The target is a bacterial nucleoside 2-deoxyribosyltransferase.

Target sequence: MKRIYLASPLGFATSTMAFMGDLVAALEPIVAVENPWDKTEFSEAILACSTIDSYAERIAKLEAINFEIGRSNTEMIDRSDAVFAVLDGVDVDSGTAAEIGYAFGTGKKVYGIRTDFRLAGDNLGSTVNLQIEYFIHASGGRIVSTVDDLVECGRELSSSLA

Starting minibinder sequence: EKKKLTKKQKAIMLSIAIHQFYGGGYIDGEELEEELEKMSEEELNKAIKKHMAKQFGDVLEKYYDIDDN

A model of the two together, with the target as the first chain:
Amino acid sequence: MKRIYLASPLGFATSTMAFMGDLVAALEPIVAVENPWDKTEFSEAILACSTIDSYAERIAKLEAINFEIGRSNTEMIDRSDAVFAVLDGVDVDSGTAAEIGYAFGTGKKVYGIRTDFRLAGDNLGSTVNLQIEYFIHASGGRIVSTVDDLVECGRELSSSLA
Amino acid sequence: EKKKLTKKQKAIMLSIAIHQFYGGGYIDGEELEEELEKMSEEELNKAIKKHMAKQFGDVLEKYYDIDDN
């Protein structure tokens, strides 16, 4: 079964967590989903920082945890066959954009889903930031506008020999 | 054995949650902690449970006694 990394900001807001659940449920029959929002292993370390009395020491510890989260996400992308990115919002989320760039640069195919009707491109002719749009298409992927179409991208990936 | 937090530590925990979930990039974290410490402990307990239930709820329930005095 092919594996995908779900690059999204959907875990930041209650209103978007339901959509994230819908995406994962629709994709899981077809591809193995690496969803970084399912990893709770850092939550214990983050909350334990509440007992560090020194503000400077607490911030240094939180910074170290943030680097480990970044390493964990990078490892998840590295072991995935493709990245599926959620592009909704007035701008593409900066973490998602960084993950798209990393995935393209390391030879991963990138598919995007944008259900947001608003254009977010810097220039006419682009749906989202032109660099993100280029990376998705140059990777061999595409941007779709519905969950059903993203599921079809998953079927295409599962049918590929590579 | 669940951990008991001081009122100051509860304010710190709530500050971490606010920064994590509500765009804390514009809020000086040390100043936020000082302001949150002005809340009553009852208010802090309620706010912690309300704002951390999503991502941290299992960790809170397993390791921390928030309602304890």

All structures and binding outcomes here are computed predictions, and none comes from an experiment.

## Mutant 1: M13N, E33Q

The M13N/E33Q variant shows greatly reduced predicted binding and is set aside. In the starting design, binder Met13 in helix 1 rests against target Leu47 and Ser50, while binder Glu33 in helix 2 lies against target Tyr55 and forms a salt bridge with Arg58. The mutant cannot be placed reliably on the target. Asparagine shortens a nonpolar contact and glutamine removes a charge, so either could be responsible.

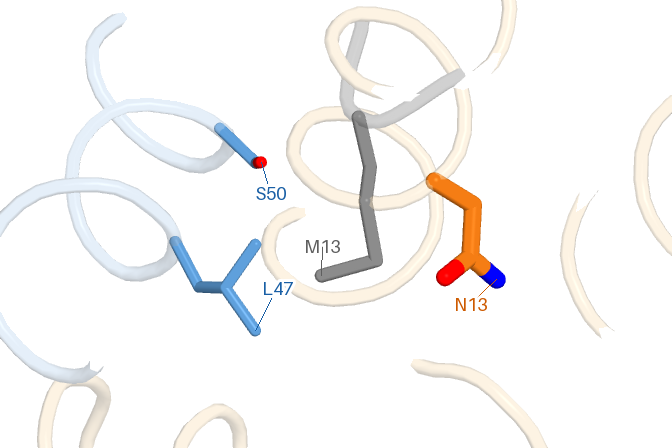
M13N overlaid on the parent's pose near target Leu47 and Ser50, with the old side chain gray, the new one orange and target residues blue. In every panel, a dashed line is a polar contact in that particular model; the text counts only contacts that most of the models share.

## Mutant 2: I12L, Q55E

Per the model, I12L with Q55E probably impairs recognition severely, so the parent sequence stays. Binder Ile12 in helix 1 sits against target Ser50 and Arg58, and binder Gln55 in helix 4 only grazes Ser43. No dependable complex emerges. Leucine's different branching may fit poorly, or the new negative charge may be unwelcome near target Glu44.

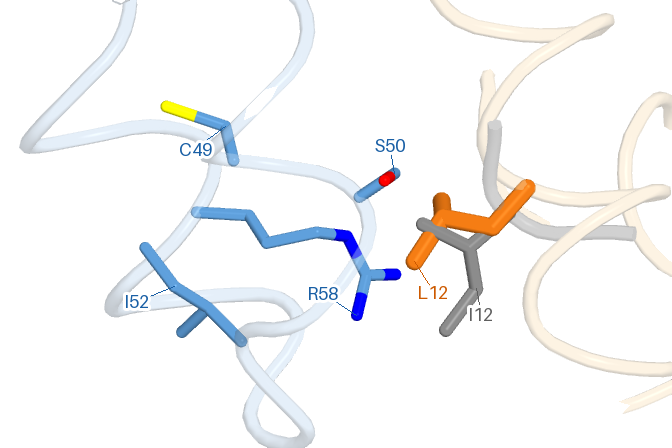
I12L beside target Cys49, Ser50, Ile52 and Arg58.

## Mutant 3: G29I, K54H

Versus the parent sequence, the G29I/K54H variant is probably about as good a binder, and it is not adopted. Ile29 in binder helix 2 turns a marginal contact with target Tyr55 into real packing. In the binder's loop, Lys54 only brushes target Thr14, whereas His54 hydrogen-bonds to the Phe12 backbone and meets Ala13, Thr14 and Met17. Binder Ile16 also reaches target Leu62, but Glu33 loses its packing against Tyr55. Added contacts alone do not ensure a predicted gain.

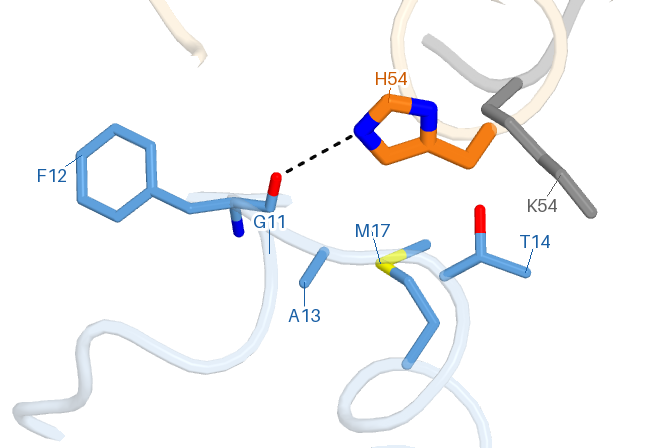
K54H with target Gly11, Phe12, Ala13, Thr14 and Met17.

## Mutant 4: Q20L, V59M

Q20L and V59M in the binder are expected to lower affinity sharply, and neither is kept. Binder Gln20 in helix 1 lies at the fringe of target Phe12, while Val59 in helix 4 nestles against target Ser43, Glu44 and Leu47. The mutant's placement is uncertain. Methionine may be too long for a site that suits compact valine, though Leu20 could also contribute.

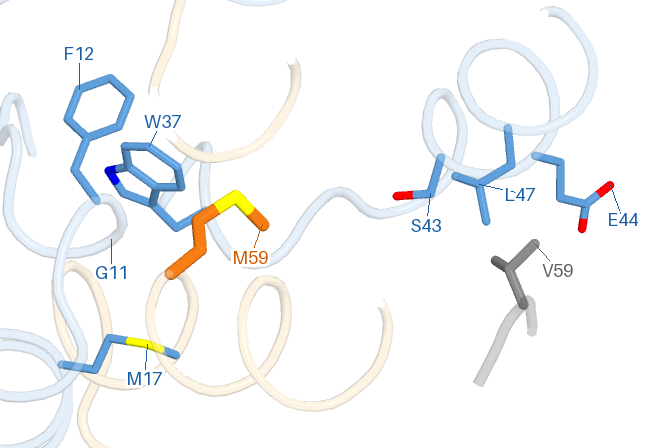
V59M superposed on the parent's pose, with target Gly11, Phe12, Met17, Trp37, Ser43, Glu44 and Leu47.

## Mutant 5: I16D, E33D, Y64M

In the modelled complex, I16D, E33D and Y64M together are a strongly affinity-reducing change, and the parent stands. Binder Ile16 in helix 1 normally contacts target Cys49, and the binder's loop residue Tyr64 covers Leu47 and hydrogen-bonds to the Ala48 backbone. No convincing binding mode remains. Asp16 puts charge at a nonpolar contact, Met64 lacks the hydroxyl, and Asp33, though still acidic, may be too short to reach target Arg58.

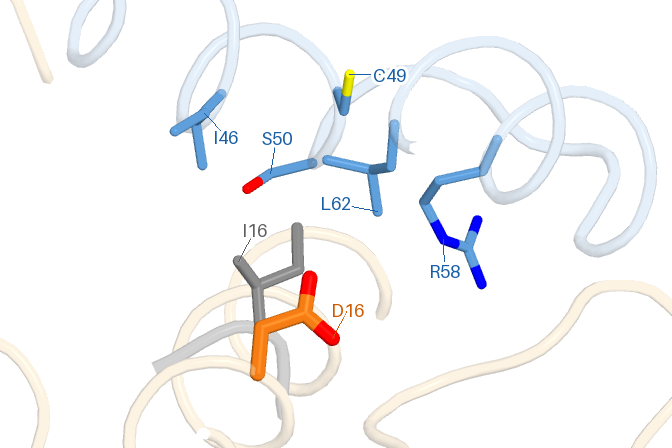
I16D laid over the parent's pose, among target Ile46, Cys49, Ser50, Arg58 and Leu62.

## Mutant 6: K8L, E33Q

The K8L/E33Q variant is one to drop, as it is predicted to bind far worse. Again the complex is poorly defined. Binder Lys8 in helix 1 has no consistent target contact, so suspicion falls on losing Glu33's salt bridge to target Arg58, a change shared with mutant 1. An indirect effect of Leu8 remains possible.

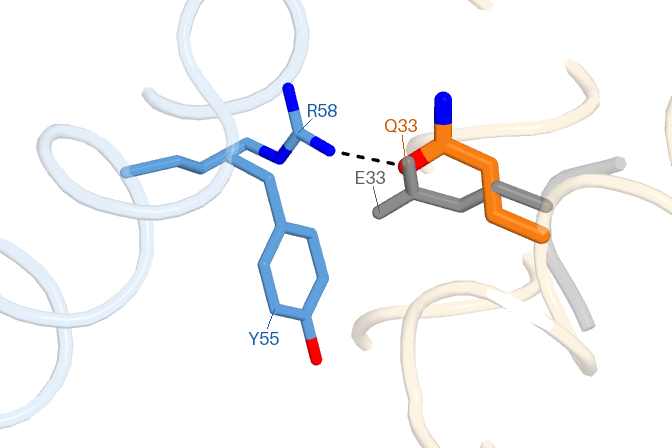
E33Q next to target Tyr55 and Arg58.

## Mutant 7: F56Y, Y63N

The F56Y/Y63N variant shows improved predicted binding and becomes the parent sequence. Both positions are in binder helix 4. Tyr56 retains phenylalanine's contacts with target Ser43 and Leu47, but not Ile46. Asn63 gives up tyrosine's hydrogen bond and packing with target Glu44, keeping only a light touch. Meanwhile, binder Lys62 forms a salt bridge with Glu44, and Ile16 gains target Leu62. Since both substituted positions lose contacts, the benefit may come from these adjustments elsewhere.

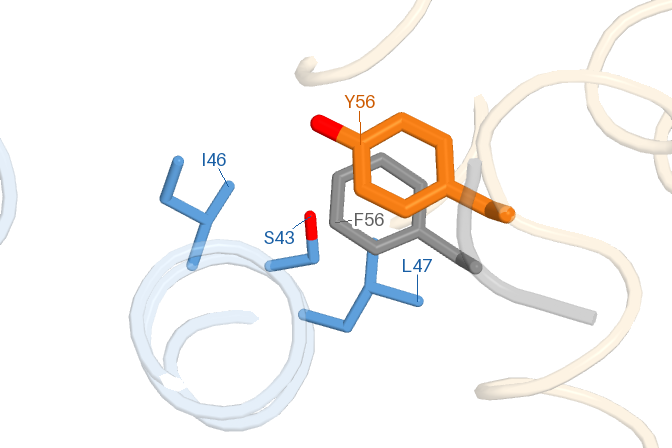
F56Y against target Ser43, Ile46 and Leu47.

## Mutant 8: K54G, L60V

Per the model, K54G with L60V probably enhances recognition, and both carry forward. Where binder Lys54 leans on target Thr14, Gly54 makes a backbone hydrogen bond to it. The smaller Val60 in helix 4 largely withdraws from target Leu47.

Binder Gln55 gains a backbone-to-backbone hydrogen bond with target Gly11, Phe21 meets target Phe12, and Glu30 forms a backbone hydrogen bond with target Tyr55. The binder loses its Lys62 salt bridge, along with the packing of Val59 against target Ser43 and Tyr64 against Leu47. Glycine's flexibility may let the loop settle closer, although Val60 could share in the shift.

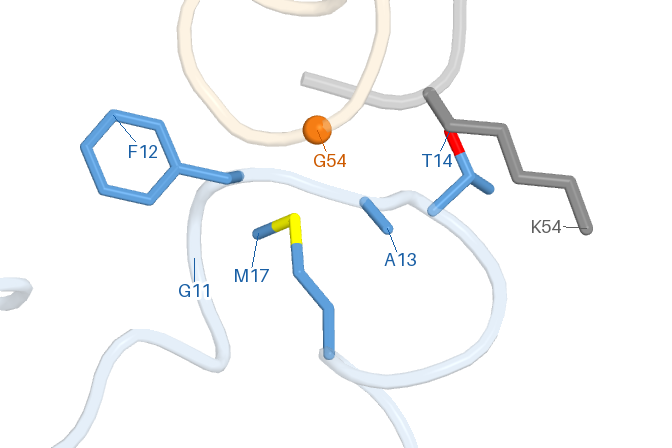
K54G, with the previous binder overlaid on the new pose, near target Gly11, Phe12, Ala13, Thr14 and Met17.

## Mutant 9: Q55I, G57A

Versus the parent sequence, the Q55I/G57A variant is probably the weaker binder, and it is not retained. Binder Gln55 by now hydrogen-bonds to target Ser43 and the Trp37 backbone. Isoleucine cannot make those side-chain bonds, though it keeps the Gly11 backbone bond and contact with Trp37 and Thr40. Ala57 in helix 4 adds a faint touch on target Thr14, and binder Val59 regains Ser43. The cost could lie in the lost polar bonds or in replacing Gly57.

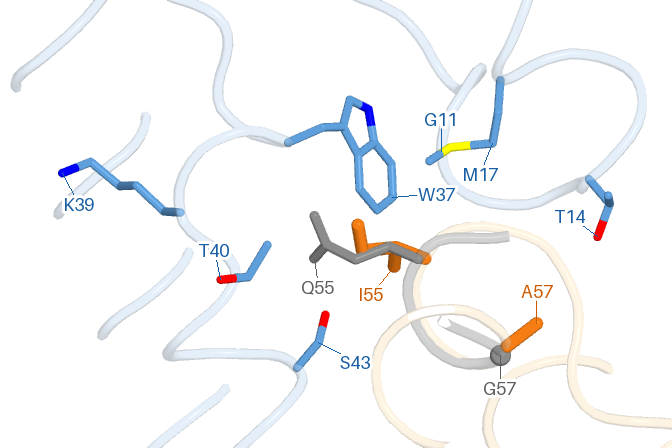
Q55I and G57A with target Gly11, Thr14, Met17, Trp37, Lys39, Thr40 and Ser43.

## Mutant 10: L5E, Y64F

L5E and Y64F in the binder are expected to lower affinity greatly, leaving the parent in place. The loop residue Leu5 skims target Thr51, whereas Glu5 makes no lasting contact. Phe64 sits more firmly against target Leu47 than tyrosine does, but no longer grazes Ala48. Binder Val59 regains target Ser43, while Ile16 loses Cys49 and Glu30 loses its backbone bond to Tyr55. These modest changes do not readily explain so large a decline.

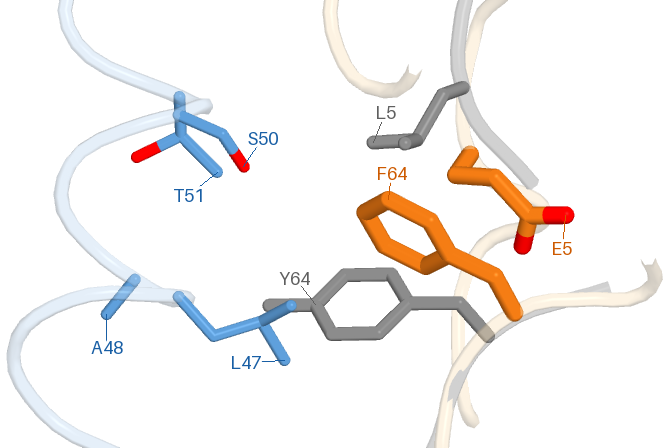
Y64F and L5E near target Leu47, Ala48, Ser50 and Thr51.

## Mutant 11: F21Y, E30M

In the modelled complex, F21Y with E30M is roughly an affinity-neutral change, so the parent is retained. Tyr21 in binder helix 1 preserves the aromatic contact with target Phe12. Met30 in helix 2 still lies against target Tyr55, although the backbone hydrogen bond disappears. This suggests that position 30 can serve without a negative charge.

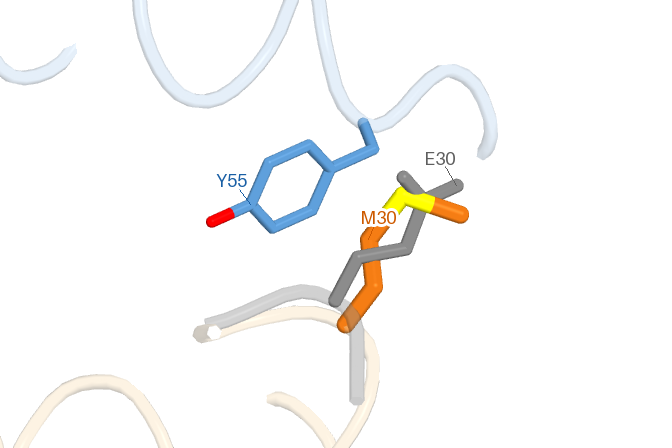
E30M alongside target Tyr55.

## Mutant 12: S15A, Q20M, Q55I

The S15A/Q20M/Q55I variant is a keeper: it is predicted to bind better and becomes the parent sequence. Binder position 15 makes no stable target contact before or after, though alanine may favor helix 1. Position 20 moves from the edge of target Asn66 to light contact with Phe12 and Ile46. Ile55 gives up glutamine's side-chain hydrogen bonds, keeps the Gly11 backbone bond, and fits against target Gly11, Met17 and Trp37. Binder Ile16 loses target Cys49.

Q55I also appears in mutant 9, where it does not pack against Met17. Its value plausibly depends on the accompanying substitutions, and it cannot take sole credit here.

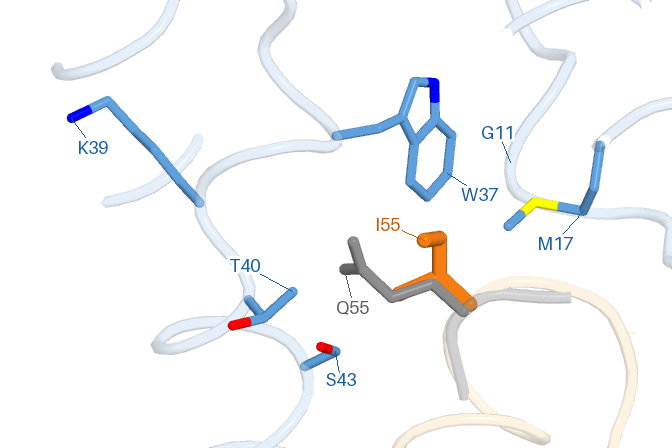
Q55I among target Gly11, Met17, Trp37, Lys39, Thr40 and Ser43.

## Mutant 13: I12D, M13H

The I12D/M13H variant shows much weaker predicted binding and is discarded. In the parent, binder Ile12 and Met13 both lie against target Ser50, with Ile12 also reaching Arg58. The mutant has no trustworthy docked arrangement. Aspartate might seem a natural partner for Arg58, but this patch appears to prefer nonpolar bulk, which both substitutions reduce.

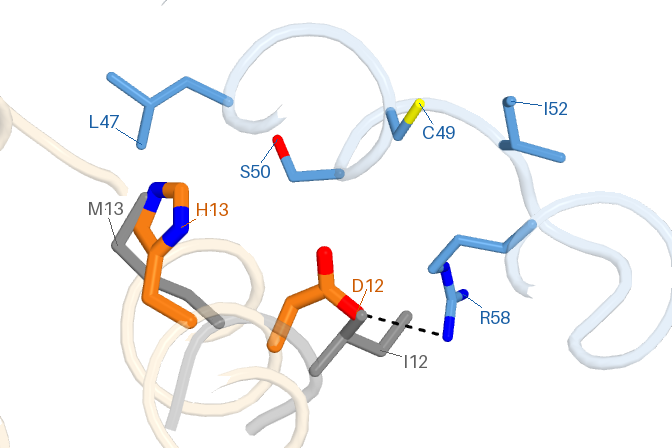
I12D and M13H with target Leu47, Cys49, Ser50, Ile52 and Arg58.

## Mutant 14: A53S, I55P

Per the model, A53S with I55P probably impairs recognition badly, and the parent is unchanged. Ser53 in the binder's loop keeps alanine's slight contact with target Thr14 but not Phe12. Pro55 retains only Met17, losing the packing against target Gly11 and Trp37 as well as the Gly11 backbone bond. Proline has no amide hydrogen to donate, which may explain that lost bond. Binder Tyr56 also loses its contact with target Phe12, while Ile16 regains Cys49.

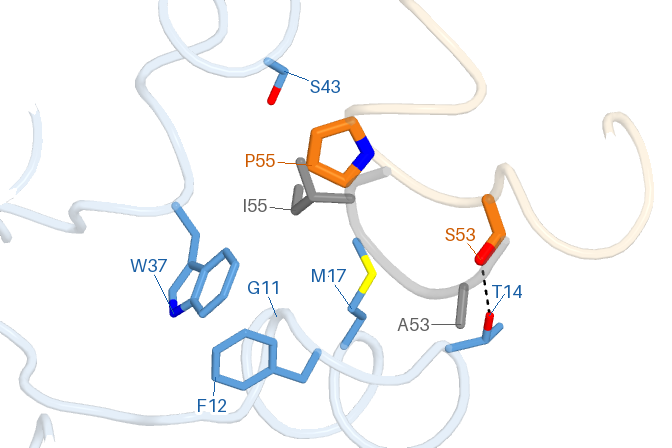
I55P and A53S near target Gly11, Phe12, Thr14, Met17, Trp37 and Ser43.

## Mutant 15: E30A, E33N

Versus the parent sequence, the E30A/E33N variant is probably a far weaker binder, and it goes no further. Binder Ala30 still contacts target Tyr55, but the short, neutral Asn33 loses the Arg58 salt bridge and hardly reaches either residue. As in mutant 14, binder Tyr56 loses target Phe12 and Ile16 regains Cys49. Given the tolerance seen at position 30 in mutant 11, losing Glu33 is the likelier cause.

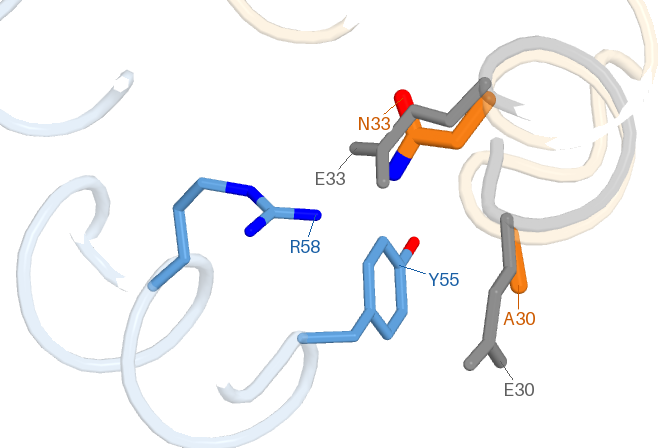
E33N and E30A facing target Tyr55 and Arg58.

## Mutant 16: L5A, E30I, A53P

L5A, E30I and A53P in the binder are expected to lower affinity substantially, and all are left behind. Ala5 loses leucine's slight contact with target Thr51, Ile30 maintains contact with Tyr55, and Pro53 still skims Phe12 and Thr14. Elsewhere, binder Gln9 loses its packing with target Thr51, Ile55 with Gly11, and Tyr56 with Phe12, while Val59 regains Ser43. Proline may distort the loop preceding helix 4, and Ala5 may loosen the region around Gln9.

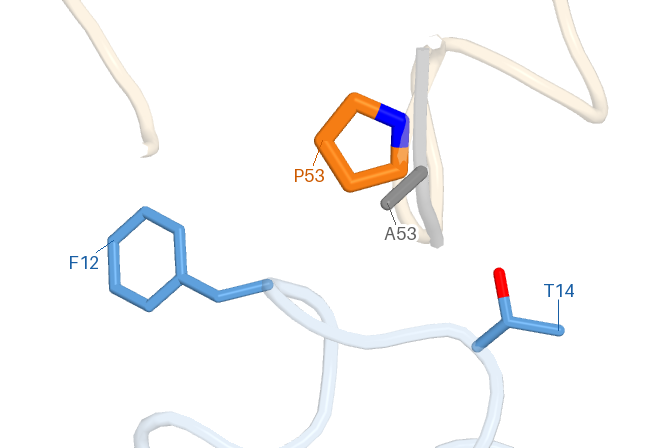
A53P beside target Phe12 and Thr14.

## Mutant 17: L5V, A53K, Y64F

In the modelled complex, L5V, A53K and Y64F together are a strongly affinity-reducing change, and they are rejected. Binder Val5 falls away from target Thr51, and Lys53 only brushes Gly11, Phe12 and Thr14. Binder Phe64 and Val60 both settle against target Leu47, but Tyr56 again loses Phe12. As in mutant 10, extra contact with Leu47 does not rescue the design, and the responsible substitution is unclear.

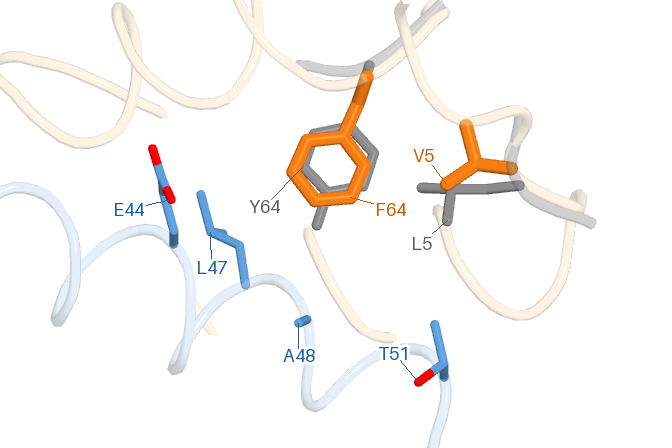
Y64F and L5V with target Glu44, Leu47, Ala48 and Thr51.

## What the predictions favor

The best design is mutant 12, which combines S15A, Q20M, K54G, Q55I, F56Y, L60V and Y63N. It is predicted to bind far better than the starting design, with a confidently modelled interface.

Final sequence: EKKKLTKKQKAIMLAIAIHMFYGGGYIDGEELEEELEKMSEEELNKAIKKHMAGIYGDVVEKNYDIDDN

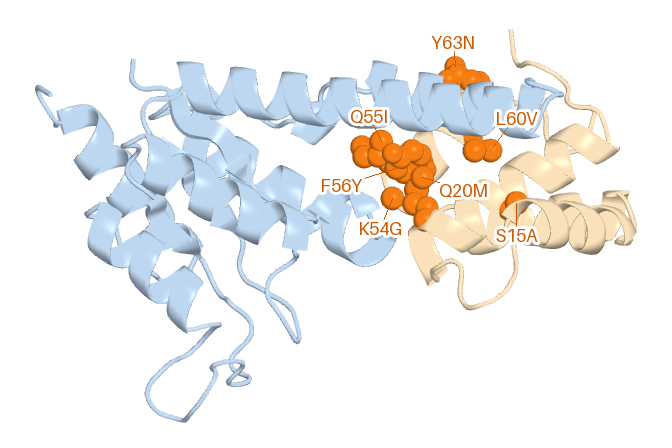
The final complex, with the target pale blue, the binder pale orange and side chains that differ from the start as orange spheres.

Every mutant changes several positions, so individual preferences are inferences. At target Ser50, the predictions favor nonpolar binder Ile12 and Met13, with Gln9 against neighboring Thr51. Target Arg58 appears to want a long acidic partner, binder Glu33, as every mutant replacing it fares much worse. Binder position 30 seems more permissive, accepting glutamate or methionine against target Tyr55.

Along target Gly11 to Thr14, the models favor backbone hydrogen bonds from binder Gly54 and Ile55, with the isoleucine side chain against Met17 and Trp37. Aromatic residues at binder positions 21 and 56 meet target Phe12. Tyr56 also spans Ser43, Ile46 and Leu47, while binder Met52 and compact Val59 add nonpolar cover for Leu47.

The predictions argue against polar replacements at binder positions 12, 13 and 16, proline at 53 or 55, and a longer side chain at 59. Binder Leu5, Ala53 and Tyr64 are also best kept: their contacts are slight, yet every mutant altering one is predicted to bind far worse.